Engineer: The target is a DUF3219 domain-containing protein from Bacillaceae: MNTEVWLNKVPIKVFNYKEILDVDAKTLKSVTFDFEVRSEEYHTITTLLYDRTFDVNIPSRQRSFQGEIYNYSTSITNLYEKNQVGIFHLELREIK

The starting nanobody, numbered sequentially along its chain, is: EVQLVESGGGLVQAGGSLRLSCVASGITIIGGVLAWYRQPPGNERDWVATIYGDRTTYADSVKGRFTVSRDNAKNTLYLQMNSLEPEDTATYYCWDYSRKIWGQGTLVTVSS

Backbone model:
Amino acid sequence: MNTEVWLNKVPIKVFNYKEILDVDAKTLKSVTFDFEVRSEEYHTITTLLYDRTFDVNIPSRQRSFQGEIYNYSTSITNLYEKNQVGIFHLELREIK
Amino acid sequence: EVQLVESGGGLVQAGGSLRLSCVASGITIIGGVLAWYRQPPGNERDWVATIYGDRTTYADSVKGRFTVSRDNAKNTLYLQMNSLEPEDTATYYCWDYSRKIWGQGTLVTVSS
Repeated sequence: MNTEVWLNKVPIKVFNYKEILDVDAKTLKSVTFDFEVRSEEYHTITTLLYDRTFDVNIPSRQRSFQGEIYNYSTSITNLYEKNQVGIFHLELREIK
Repeated sequence: EVQLVESGGGLVQAGGSLRLSCVASGITIIGGVLAWYRQPPGNERDWVATIYGDRTTYADSVKGRFTVSRDNAKNTLYLQMNSLEPEDTATYYCWDYSRKIWGQGTLVTVSS
């Protein structure tokens, strides 16, 4: 399922989007998702993630919150050549 | 050195259109995040639009009237502004997210 997540107004096309609810099964705890990063985009994305906290908007889910990086990982890929693509996995926890 | 230079501002009547340009030098815009902001007289700088690849985001106040685009071959960001209103009067700036640099700005004045 494809959706768009805005991190500080930057539109990112994501897949495997999931919401994780708190123990009350009603309150959002975090969101997780994957996105592709091309080798020419790597500097931009790592600079974005360096901020660690973001204004998060997911318009298709009507979500808007302040988020911080709780977890992330990347696929093993060969990004030193042009036209390479990595997969970033990101978990953002809502800041209360 | 890395620079962003805006142009295309001017005086226009309400309902009119303008196209702003932002030429980047010293870096390529490919793979980057670029944005337009505006500063109305006597106010703080407000976000207008962002482009990353072929994906765009817009502030609610300009959605449907403004279109951000880019030309990779010319290393240039554009803002097409239609159906201009006096509230759109501001100095318009381009912003490069990765380098955290602003252009010098171009003034848009919309008269009633």

Analyst: All structures and outcomes here are computed predictions, not measurements.

Engineer: Take binder edits Y52V and T57S. Tyr52 touches target Val10, Pro11 and Ile45 and hydrogen-bonds to Glu41. Thr57 meets target Trp6, Pro11 and the Lys9 backbone.

Analyst: Predicted affinity decreases. Ser57 keeps threonine's contacts, but Val52 reaches only target Pro11, so losing tyrosine's broad ring and hydroxyl is the likely cost.

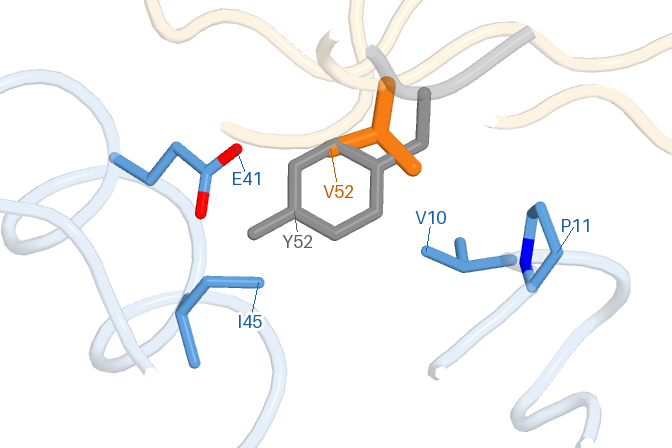
Y52V near target Val10, Pro11, Glu41 and Ile45, with the old side chain gray, the new orange and target residues blue. Here and below, any dashes link polar atoms that lie close in one sampled model; the text follows the consensus of the predictions, so the two can differ.

Engineer: What about G31R and K100H? Gly31's backbone hydrogen-bonds to target Thr44, and Lys100 grazes target Asp51.

Analyst: The pair is predicted to be very damaging. The variant cannot be placed reliably, so contacts offer no explanation.

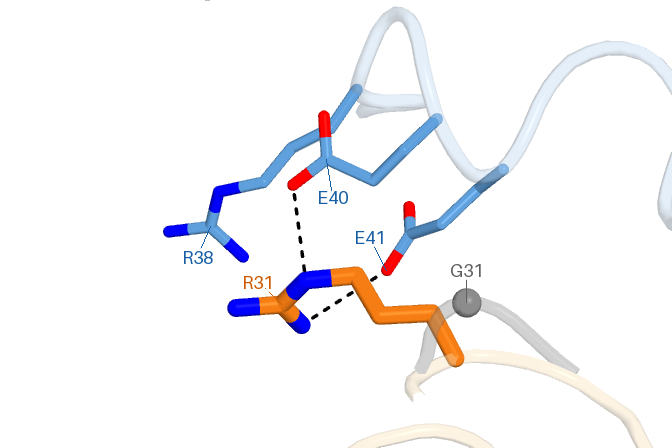
G31R near target Arg38, Glu40 and Glu41.

Engineer: And R55W with T56F? Arg55 lies against target Pro11 and Lys13, hydrogen-bonding to Pro11's backbone. Thr56 skims that proline.

Analyst: Predicted affinity decreases sharply, and the binding arrangement is uncertain. Two adjacent aromatics may be too bulky beside this target strand.

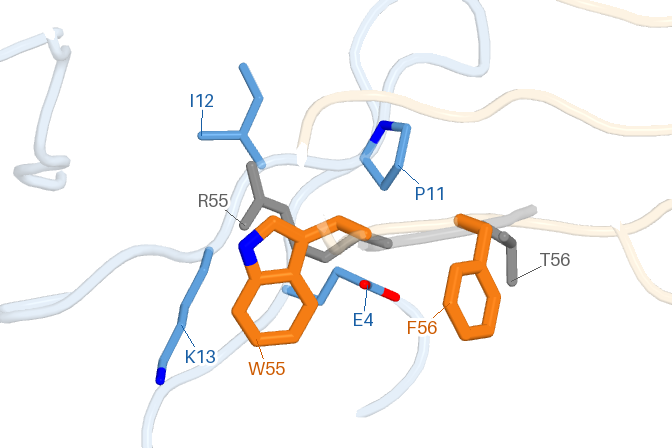
R55W and T56F near target Glu4, Pro11, Ile12 and Lys13.

Engineer: G31K and S98G? Both original residues hydrogen-bond to target Thr44.

Analyst: They are predicted to be harmful. Lys31 rests on target Glu40, while Gly98 only brushes target His43 and Thr47. Losing both bonds to the helix probably matters.

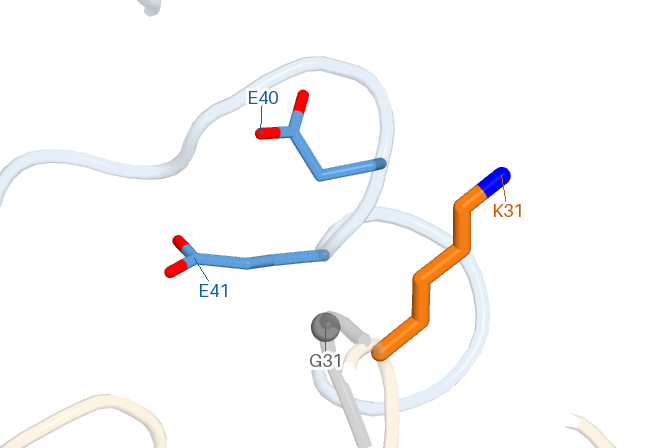
G31K near target Glu40 and Glu41.

Engineer: How do G32N and R55H fare? Gly32 hardly reaches target Thr44, and Arg55 bonds to target Pro11's backbone.

Analyst: Predicted affinity decreases. Asn32 gains a hydrogen bond to target Thr44, while His55 stays against the strand without arginine's bond. Gains elsewhere leave the cause unclear.

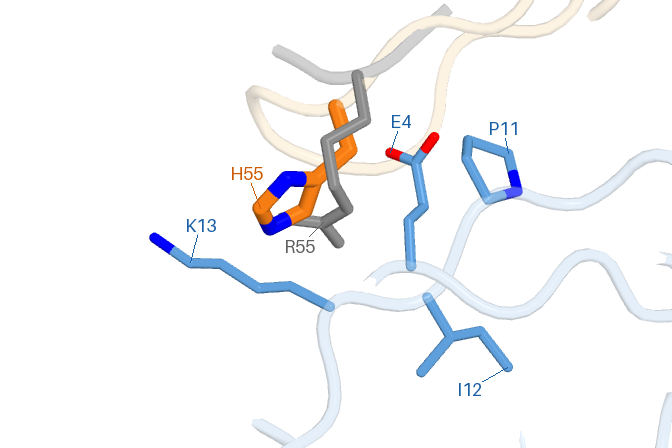
R55H near target Glu4, Pro11, Ile12 and Lys13.

Engineer: G31S with T57L? Gly31 bonds to target Thr44, and Thr57 to target Lys9's backbone.

Analyst: This variant is predicted to be damaging. Ser31 preserves its backbone bond. Leu57 touches target Trp6, Lys9 and Pro11 but has no hydroxyl for hydrogen bonding, a plausible cost.

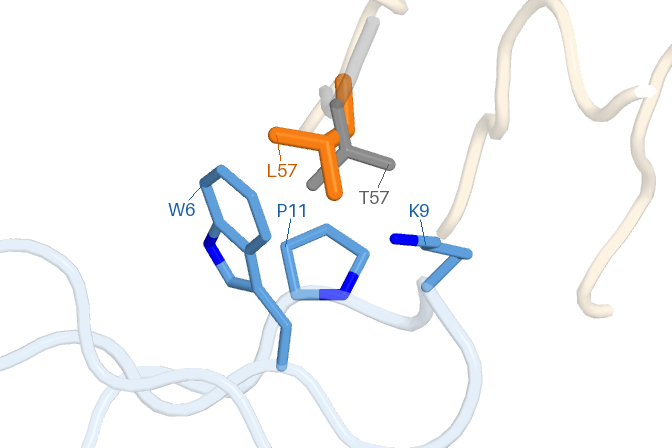
T57L near target Trp6, Lys9 and Pro11.

Engineer: What of T50M and R55F? Thr50 contacts target Lys9, and Arg55 contacts target Pro11 and Lys13.

Analyst: They are predicted to be very harmful. No dependable placement emerges. Perhaps these hydrophobic replacements fit poorly along the strand's polar backbone.

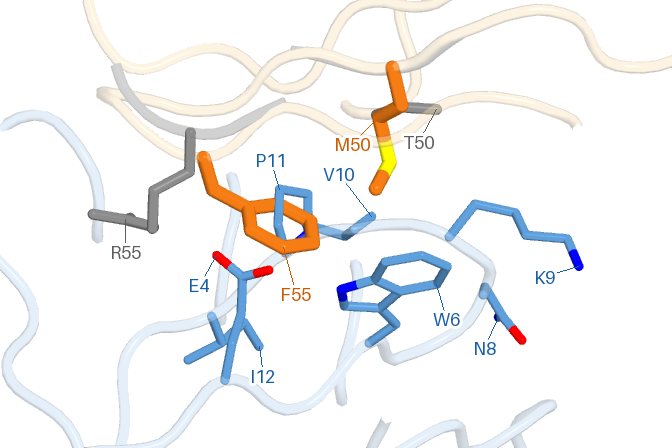
R55F and T50M laid onto the earlier design's pose, near target Trp6, Lys9, Val10 and Pro11.

Engineer: G31T and R55H, where the old residues bond to target Thr44 and Pro11, respectively?

Analyst: Predicted affinity decreases, so the starting design remains the current lead. The modelled geometry is too uncertain to say why.

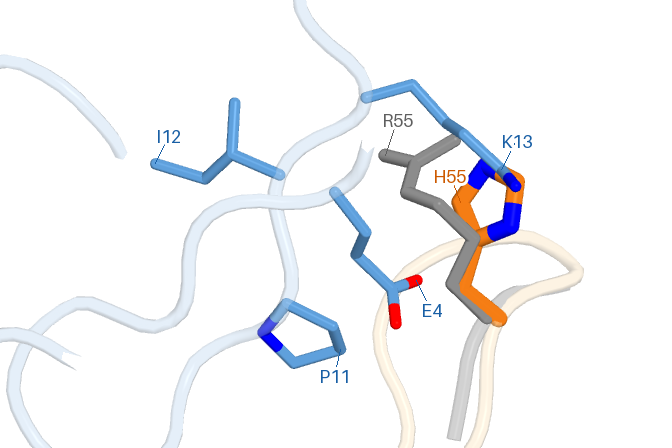
R55H beside target Glu4, Pro11, Ile12 and Lys13.

Engineer: What about G32R with T57S? Gly32 grazes target Thr44, and Thr57 meets target Trp6, Lys9 and Pro11.

Analyst: The pair is predicted to be helpful, and both edits enter the current lead. Arg32 makes little contact, while Ser57 retains the backbone bond. Binder Thr50 gains target Pro11, and binder Ser98 trades its bond to target Thr44 for contact with Thr47. A subtle repositioning may help, but neither edit can be credited alone.

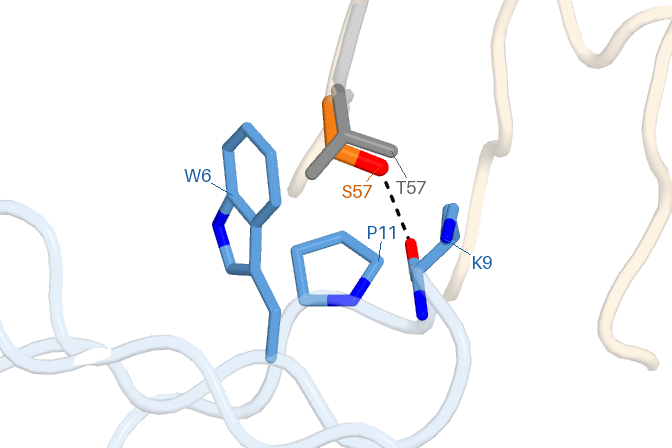
T57S near target Trp6, Lys9 and Pro11.

Engineer: And I30R with Y52K? Ile30 touches target Glu40, while Tyr52 spans target Val10, Pro11, Ile12, Glu41 and Ile45.

Analyst: Predicted affinity decreases greatly, with no trustworthy placement. Despite the nearby target glutamates, flexible positive side chains probably cannot replace the packing of isoleucine and tyrosine.

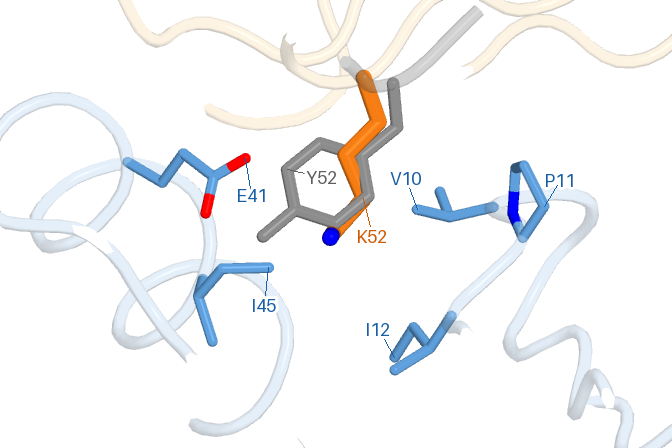
Y52K near target Val10, Pro11, Ile12, Glu41 and Ile45.

Engineer: R55S and T56V? Arg55 now lies along target Pro11, Ile12 and Lys13, and Thr56 skims the proline.

Analyst: They are predicted to be advantageous, and both carry forward. Ser55 touches only target Pro11, and Val56 brushes target Glu4 and Pro11. These sparser contacts don't explain the gain, though the pair might suit the loop's shape better.

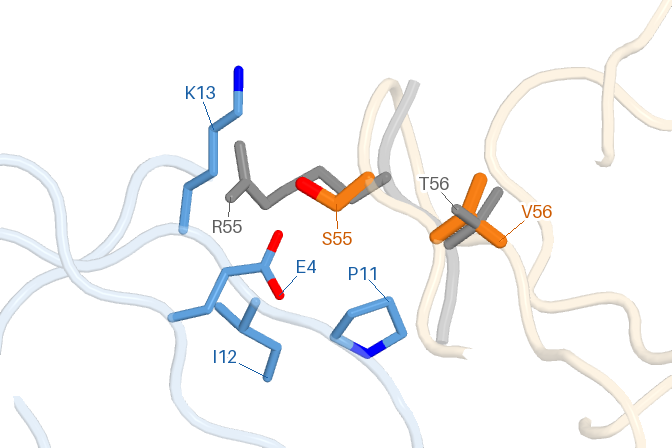
R55S and T56V near target Glu4, Pro11, Ile12 and Lys13.

Engineer: How about S55R with S57L? Both serines touch target Pro11, and Ser57 bonds to target Lys9's backbone.

Analyst: This is predicted to be highly damaging. Arg55 forms a salt bridge with target Glu4 and bonds to Pro11's backbone. However, Leu57 lacks serine's bond, and binder Trp47 and Thr50 lose some packing. Those losses apparently outweigh the gains.

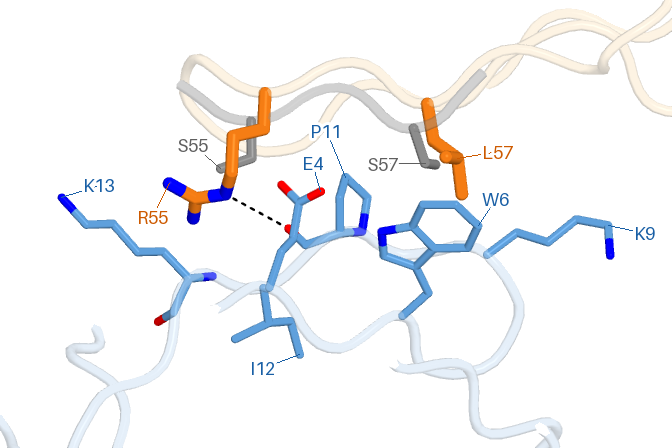
S55R and S57L near target Glu4, Trp6, Lys9 and Pro11.

Engineer: T50W and S57M? Thr50 sits against target Lys9, Val10 and Pro11, and Ser57 meets target Trp6, Lys9 and Pro11.

Analyst: Predicted affinity decreases steeply. The complex is poorly defined, but larger side chains plausibly crowd this close approach to the target.

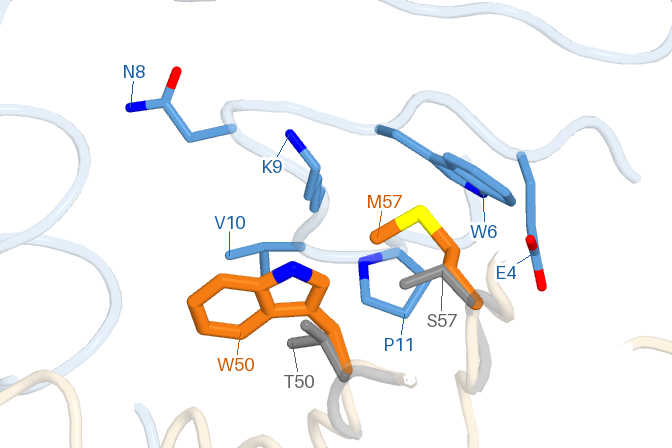
T50W and S57M laid onto the earlier design's pose, near target Trp6, Lys9, Val10 and Pro11.

Engineer: What do V33I and G53S do? Val33 contacts target Val10 and Thr44, and Gly53 just reaches target Glu41.

Analyst: Predicted affinity increases, making this the current lead. Ile33 extends to target Leu48, Ser53 hydrogen-bonds to target Arg38 and Glu41, and binder Asp54 gains a salt bridge with that arginine. Both fuller hydrophobic packing and the polar network may contribute.

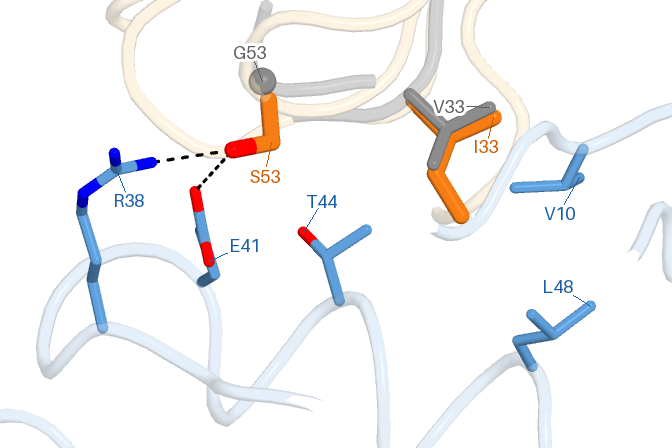
V33I and G53S near target Val10, Arg38, Glu41, Thr44 and Leu48.

Engineer: I30Y with I33W? Ile30 touches target Glu40, and Ile33 touches target Val10, Thr44 and Leu48.

Analyst: The variant is predicted to be very harmful. Tyr30 shifts to target Arg38. Trp33 keeps isoleucine's partners, but binder Tyr97 loses target Val10, Leu48 and Asp51, suggesting that the large ring displaces a useful neighbor.

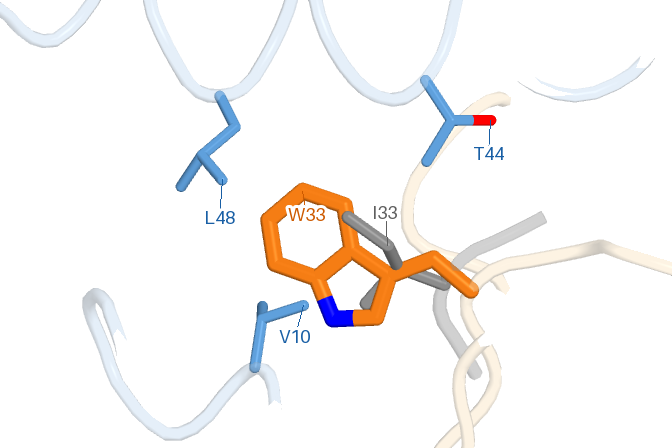
I33W near target Val10, Thr44 and Leu48.

Engineer: And S57M with Y97R? Ser57 bonds to target Lys9's backbone. Tyr97 covers target Val10 and Leu48 and hydrogen-bonds to Asp51.

Analyst: They are predicted to be severely damaging. Arg97 forms a salt bridge with target Asp51 and keeps Leu48 but loses Val10, while Met57 gives up the backbone bond. Charge pairing seems insufficient compensation.

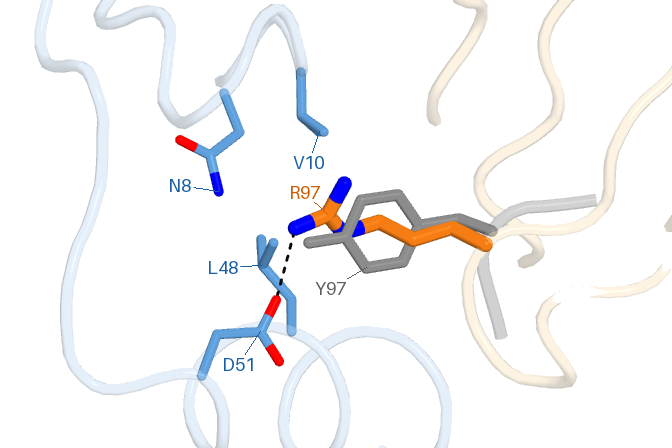
Y97R near target Asn8, Val10, Leu48 and Asp51.

Engineer: S55T and S57D? Ser55 rests on target Pro11, and Ser57 meets target Trp6, Pro11 and the Lys9 backbone.

Analyst: Predicted affinity decreases sharply. Thr55 adds contact with target Lys13. Asp57 bonds to target Trp6 instead of Lys9 and sits near target Glu4, so charge repulsion probably compounds the lost backbone bond.

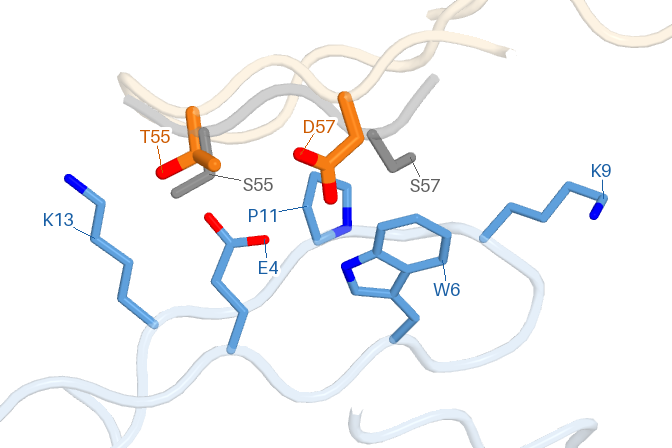
S57D and S55T near target Glu4, Trp6, Lys9, Pro11 and Lys13.

Engineer: What about I30V and S53T? Ile30 contacts target Glu40, and Ser53 bonds to target Arg38 and Glu41.

Analyst: They are predicted to be tolerated, with about the same result, so the current lead stays. Val30 keeps its contact. Thr53 touches target Glu41 without serine's bonds, and binder Asp54 loses its salt bridge, suggesting this polar network is dispensable.

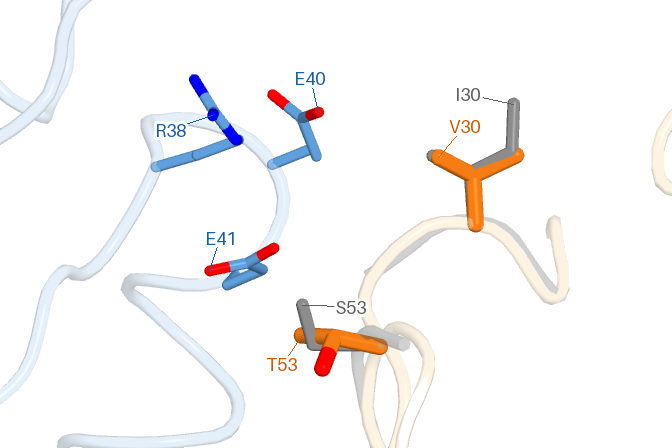
S53T and I30V near target Arg38, Glu40 and Glu41.

Engineer: Which design is best overall?

Analyst: The one carrying G32R, V33I, G53S, R55S, T56V and T57S, with predicted affinity far above the start: EVQLVESGGGLVQAGGSLRLSCVASGITIIGRILAWYRQPPGNERDWVATIYSDSVSYADSVKGRFTVSRDNAKNTLYLQMNSLEPEDTATYYCWDYSRKIWGQGTLVTVSS

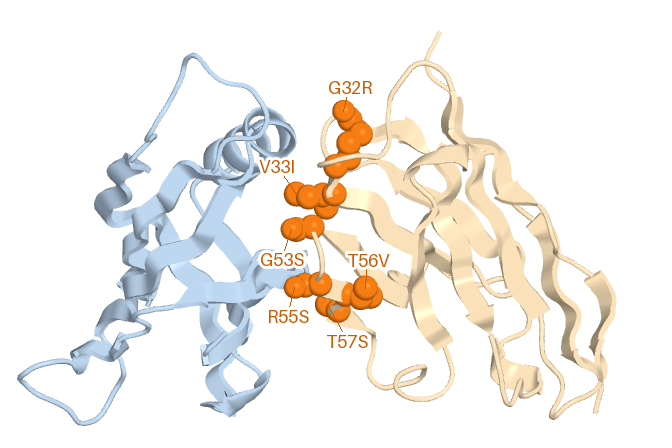
The whole final complex, target pale blue and binder pale orange, with side chains that differ from the start as orange spheres.

Engineer: So what does this target want from a binder?

Analyst: The predictions favor covering target Val10, Pro11, Ile45 and Leu48 with binder Tyr52, Tyr97 and a medium-sized hydrophobic residue such as Ile33. The tyrosines also hydrogen-bond to target Glu41 and Asp51, combining packing with polar recognition.

Along target Trp6, Lys9 and Pro11, they favor small hydroxyl-bearing residues at binder positions 50, 55 and 57, supported by framework Trp47. Serine or threonine at 57 can bond to target Lys9's backbone, and every variant with anything else there fares worse. Against the helix, they favor keeping binder Gly31, while binder positions 30 and 53 accept conservative changes.

They disfavor bulky replacements at binder positions 33, 50 and 57, aromatics at 55, negative charge near target Glu4, and swapping either tyrosine for a positive residue. Because the edits come in pairs, each single-position preference remains an inference.